The target, dihydropyrimidine dehydrogenase [NADP(+)]-like from Euteleostomi (possibly a single domain): MGIPQIRNPELPPANEMPEIYHAPIALIGCGPASISCGSFLARLGYDNITIFEKQMWIGGLSTAEIPQFRLPYEVVKFEIDLMKDLGVKVICEKGLGVDGMTLTSLKEEGFKAVFIGI

The starting design, a 68-residue minibinder: GPESSARLELDGVTIRLEDEDGYTYVEVGPAGSPPRYRRRFPASRNSFDDEVFADAFEQAEKVRAALQ

Folding the sequences together gives this model.
Amino acid sequence: MGIPQIRNPELPPANEMPEIYHAPIALIGCGPASISCGSFLARLGYDNITIFEKQMWIGGLSTAEIPQFRLPYEVVKFEIDLMKDLGVKVICEKGLGVDGMTLTSLKEEGFKAVFIGI
Amino acid sequence: GPESSARLELDGVTIRLEDEDGYTYVEVGPAGSPPRYRRRFPASRNSFDDEVFADAFEQAEKVRAALQ
């Protein structure tokens, strides 16, 4: 399970990438869609990706998201750890509707893209 | 419903991914405009596949280039 996740070696060094690759990107919820999206973006050279997860489970997984994966916990955790090794940040106890977070507030904070997998 | 969807808008282009009836639909177009590209893949049970994302981002680059 899991495709090896490395930054594309043909890309320029991060400091030579266009500024859009440093733009803050928010991924809402630490579910399978966000993990796939975050890992893919990081491999393309986007280096400012944050997943916001409402719960505080290990690795950012929630009880509701574990059944969605339909995989053993250890496999899911391995995928999340690889994603984090690519530089994707996970912030727990945050998400749409928590402490006033909205799509508008994320834009005001400087986020240039918001990914929502529902 | 049982349908999954995801949306990403980046650098003037919108990508939409939608699971429906056993397929994942990829739609790509200029932000605020109807999509210029639409394709489908067999749906994944666990997540959108790398192939889906690769196609979406390749088409996003084409849309972006056509806007210049």
């Amino acid at each position: 399970m899991g495709i090896p996740q490395i930054r594309n070696p043909e890309l320029p060094p991060a400091n030579e990438m266009p500024e859009i690759y440093h733009a803050p990107i928010a991924l809402i919820g630490c579910g399978p869609a966000s993990i796939s999206c975050g890992s893919f973006l990081a491999r393309l050279g986007y280096d400012n990706i944050t997943i916001f997860e409402k719960q505080m489970w290990i690795g950012g997984l929630s009880t509701a998201e574990i059944p969605q994966f339909r995989l053993p916990y250890e496999v899911v955790k391995f995928e999340i750890d690889l994603m984090k090794d690519l530089g994707v940040k996970v912030i727990c106890e945050k998400g749409l509707g928590v402490d006033g977070m909205t799509l508008t507030s994320l834009k005001e904070e400087g986020f240039k893209a918001v990914f929502i997998g529902i | 419903g049982p349908e999954s969807s995801a949306r990403l808008e980046l650098d003037g282009v919108t990508i939409r991914l939608e699971d429906e009836d056993g397929y994942t639909y990829v739609e790509v177009g200029p932000a605020g405009s109807p999509p210029r590209y639409r394709r489908r893949f067999p749906a994944s049970r666990n997540s959108f596949d790398d192939e889906v994302f690769a196609d979406a981002f390749e088409q996003a680059e084409k849309v972006r280039a056509a806007l210049q």

The site had a helical face, including the target's P32, S36, F40 and R43, and a strand running from A113 to G117. The binder met the helical face with a loop and a helix, and the strand with its own first strand. Every structure and binding outcome here was computed, not measured. Each design made one or more swaps in the template, the best binder so far.

The first swap was F53I, in the binder's helix, where F53 lay against the target's S36, C37 and F40. With it, predicted affinity fell, and the template stayed. The variant had no reliable modelled pose, though a smaller, branched side chain may have filled the ring's space poorly.

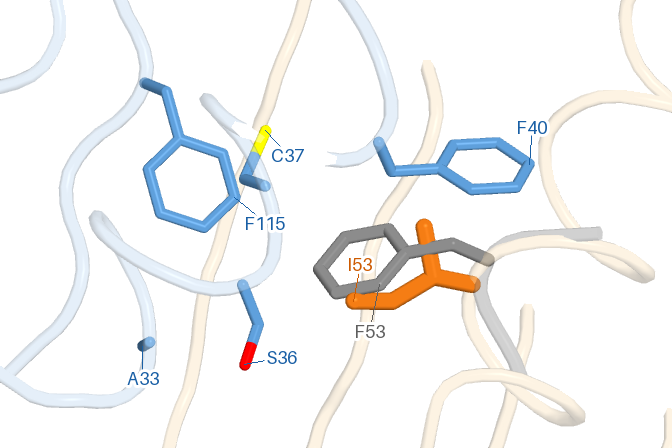
F53I near the target's S36, C37 and F40, with the old side chain gray, the new one orange and target residues blue. In every panel, a dashed line is a polar contact in that particular model; only those that persist from model to model count as bonds in the text.

R7I changed a first-strand arginine that only grazed the target's V114, F115 and I116. The variant was predicted to bind about as strongly as the template and was set aside. Isoleucine brushed the same residues just as lightly.

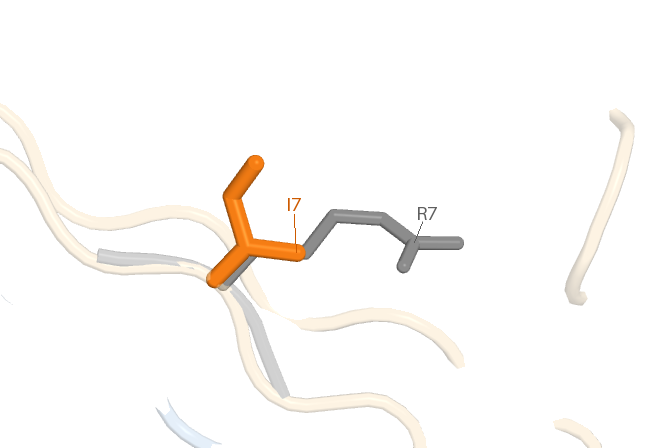
R7I, with no target residue close enough to draw.

L10M altered a loop leucine resting on the target's I20, Y46 and A113. Modelled engagement improved, making this the new template. Methionine kept only A113, but the binder gained backbone hydrogen bonding from E9 to V114, a hydrogen bond from S47 to P32's backbone, and contact between N46 and L71. Its flexibility perhaps let the binder settle differently.

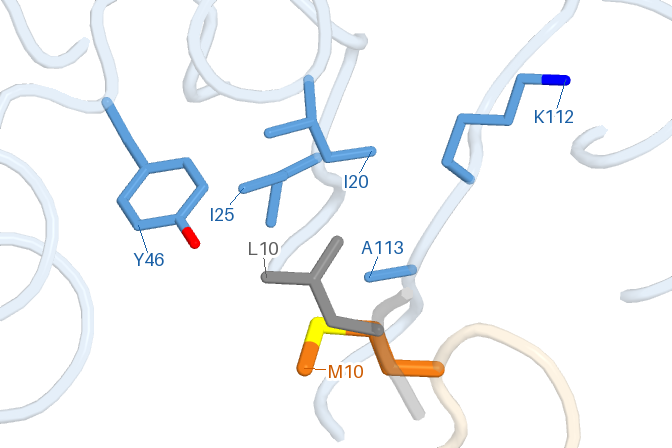
L10M with the target's I20, Y46 and A113.

S5A+E9L replaced strand residues whose backbones bonded to the target's I118 and V114, respectively. The prediction was much weaker binding, and the pair was dropped. No trustworthy pose emerged to explain why or to separate the swaps.

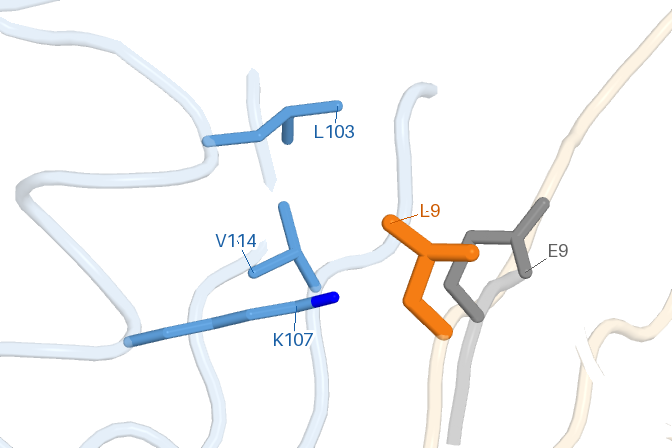
E9L beside the target's L103, K107 and V114.

N46R+S47P came in the binder's loop, where N46 touched the target's L71 and S47 hydrogen-bonded to P32 and S36. Computed affinity rose, and both swaps joined the template. R46 formed a salt bridge with E79, while P47 sat against P32 and bonded to S36 through its backbone. Charge pairing and a stiffer loop could each have helped.

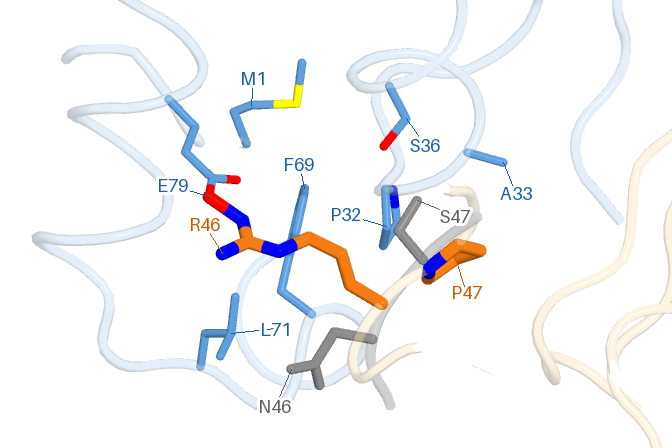
N46R+S47P among the target's P32, S36, L71 and E79.

In E9W+F53L, the binder's E9 had been backbone-bonded to V114, and F53 had touched S36, C37, F40 and F115. This variant seemed, by prediction, to bind less strongly, so the template held. W9 kept the backbone bond, but L53 lost C37 and F115. Leucine may have been too small, though tryptophan could share the blame.

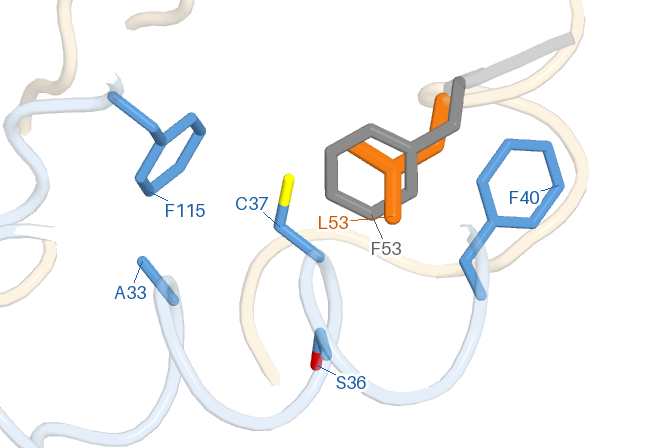
F53L with the target's S36, C37, F40 and F115.

D50S replaced a helix aspartate that leaned on the target's F40 and formed a salt bridge with R43. Predicted engagement was badly impaired, and the swap was discarded. Serine hardly reached either residue, and the binder's P47 lost its bond to S36. A short, neutral side chain presumably could not hold this spot.

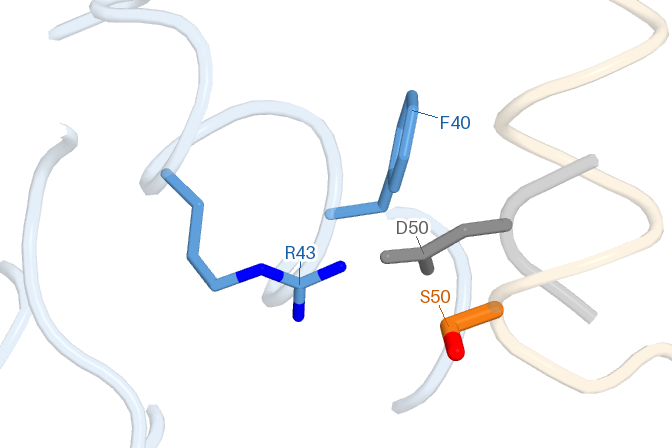
D50S facing the target's F40 and R43.

E9Q+F57Y changed the binder's E9, still paired with V114, and its helix residue F57, which lay against F40 and L41. The forecast was weaker binding, so neither was kept. Q9 retained the backbone bond, and Y57 added the target's L44 and a hydrogen bond to its Y46. However, the binder's L8, P47 and D50 lost contacts, suggesting the new interactions came at a cost elsewhere.

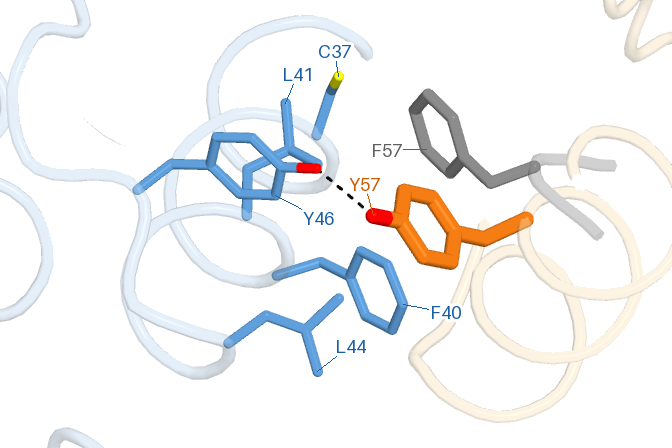
F57Y with the target's F40, L41, L44 and Y46.

D50E lengthened the binder's acid beside F40 and R43 by one carbon. Predicted affinity dropped sharply, leaving the template unchanged. Glutamate kept both contacts, while the binder's F53 lost F115. That hardly explains so large a fall, but alongside D50S it suggests that aspartate's length mattered as well as its charge.

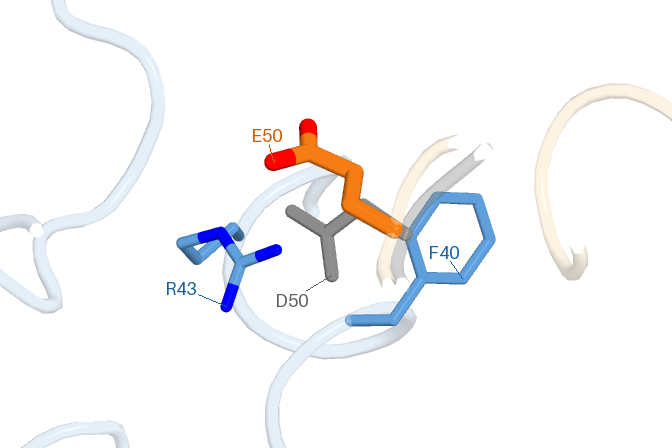
D50E beside the target's F40 and R43.

A54V enlarged a helix alanine touching the target's F40. The variant appeared to bind about as well in the model and was not adopted. Valine still met F40; the binder's P47 gained a backbone bond with A33 and F53 lost F115, perhaps an even trade.

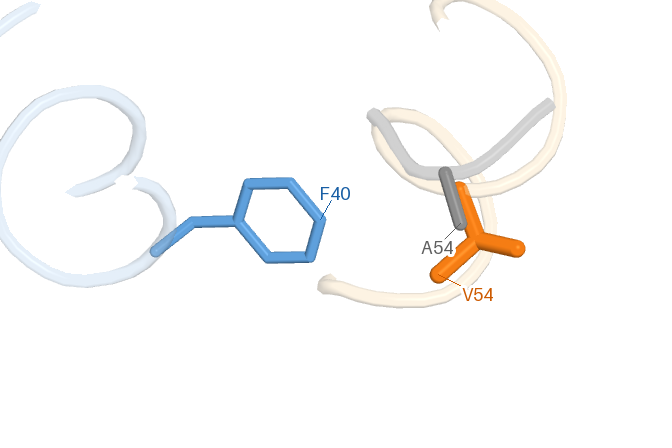
A54V next to the target's F40.

S5I+R46V replaced the binder's S5, backbone-bonded to I118, and R46, the partner of E79. Engagement was expected to suffer greatly, and the template stood. The pose was too uncertain to read. Valine cannot form a salt bridge, but S5I may also have contributed.

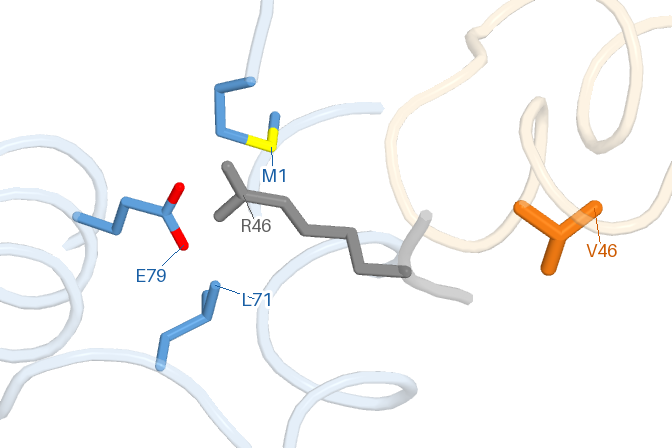
R46V laid onto the template's pose, near the target's L71 and E79.

R7I+E9L removed charges from the binder's strand, where R7 and E9 now made backbone bonds with I116 and V114. The computed verdict was stronger binding, and this became the template. Both bonds survived, I7 reached I118 and L9 reached L103, although the binder's L8 and M10 lost contacts. Nonpolar side chains plausibly suited this greasy surface. Neither swap can take sole credit: R7I had earlier been neutral, and E9L had fared badly alongside S5A.

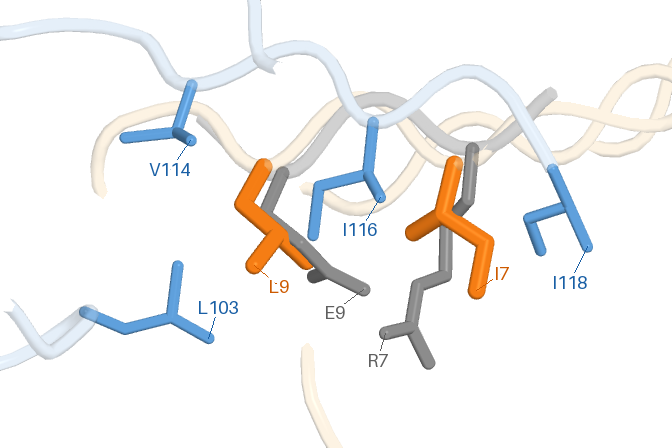
R7I+E9L with the target's L103, V114, I116 and I118.

A54K put a long, charged side chain where the binder's alanine met F40. Predicted affinity stayed about where it was, as did the template. Lysine touched F40 too, so the position apparently had room to spare.

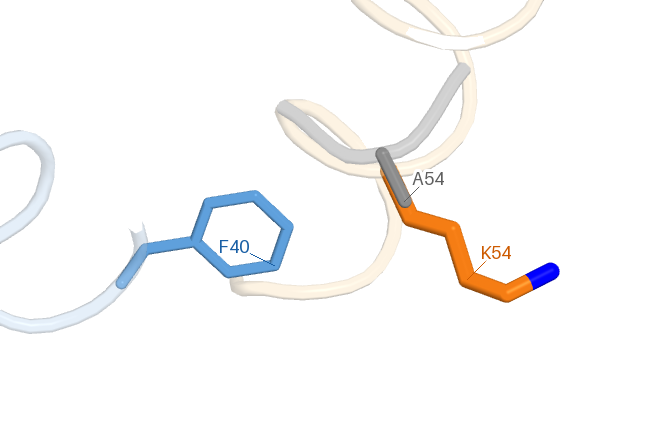
A54K next to the target's F40.

P47G+F48W altered the binder's loop, where P47 contacted P32 and S36, and F48 rested on A33. The variant looked weaker in the prediction and was left behind. W48 kept A33, but G47 made no lasting contact and R46 lost its salt bridge to E79. Glycine may have loosened the loop, or the larger ring may have displaced it.

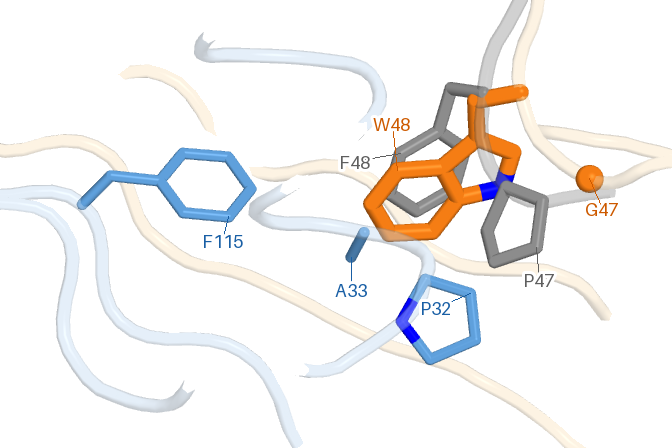
P47G+F48W near the target's P32, A33 and F115.

S5A, this time alone, replaced the binder's serine that was backbone-bonded to I118. Modelled engagement was enhanced, giving a new template. A5 now lay against F115, while the binder's S4 took over the bond to I118 and A6 took over I7's bond to I116. The strand seems to have slid by one residue. Since S5A+E9L had done so poorly without R7I and the loop swaps, the benefit probably depended on the surrounding sequence.

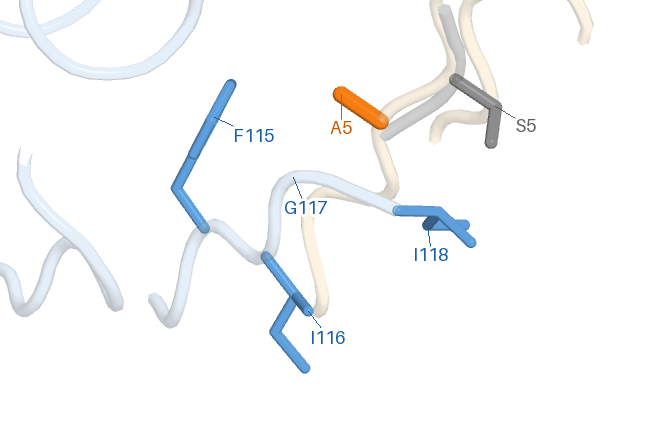
S5A along the target's F115, I116, G117 and I118.

F53A removed the binder's ring from S36, C37 and F40. Binding was predicted to weaken greatly, and the swap was rejected. Alanine kept only F40, and the binder's F48 picked up C37 and F115 without making up the loss. As with isoleucine and leucine, the likely problem was unfilled space.

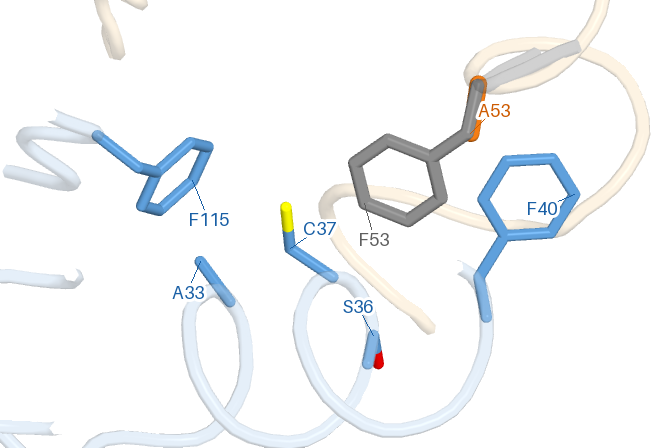
F53A with the target's S36, C37, F40 and F115.

G12D+L17F changed residues in the binder's second strand, neither in steady contact with the target. Computed affinity fell steeply, so the template remained. D12 stayed clear of the target, while F17 and the binder's F53 both gained F115. These contacts do not explain the drop; either swap might have strained the binder's own fold.

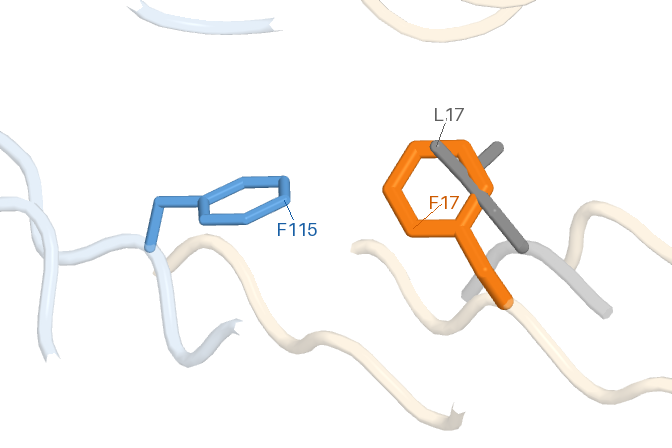
L17F near the target's F115.

The best design overall carried S5A+R7I+E9L+L10M+N46R+S47P. It had a confidently modelled interface and was predicted to bind far better than the start.

Its sequence: GPESAAILLMDGVTIRLEDEDGYTYVEVGPAGSPPRYRRRFPASRRPFDDEVFADAFEQAEKVRAALQ

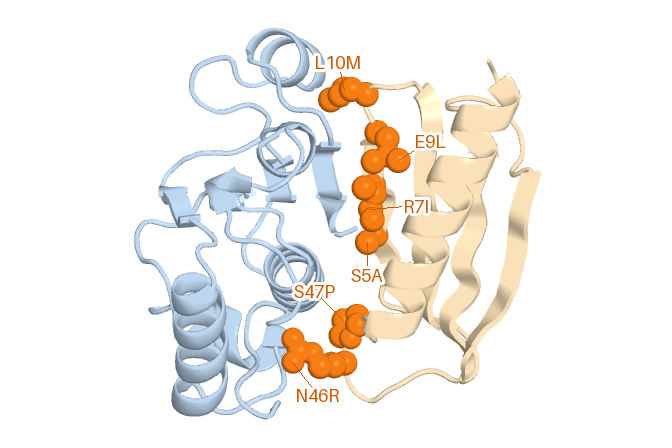
The final complex, with the target pale blue, the binder pale orange and side chains that differ from the start as orange spheres.

For this target, the predictions favor a binder strand that pairs its backbone with the target's K112 to I118 and presents nonpolar side chains: A5 and I7 against F115, L8 against L103 and I116, L9 against A113, and M10 against K107, K112 and V114. These strand swaps are best judged together, since their effects appeared to depend on context.

On the helical face, the predictions favor the binder's R46 and P47 as a pair, arginine reaching E79 and proline resting on P32, with F48 against A33. The binder's helix did best with aspartate at 50 for R43, phenylalanine at 53 across S36, C37 and F40, and phenylalanine at 57 against F40 and L41. Position 54 tolerated alanine, valine or lysine.

The predictions argue against shrinking F53 or replacing D50, even with glutamate. They also discourage the combinations that removed R46 or P47, put tyrosine at 57 or altered the second strand. Extra contacts alone did not guarantee better predicted binding.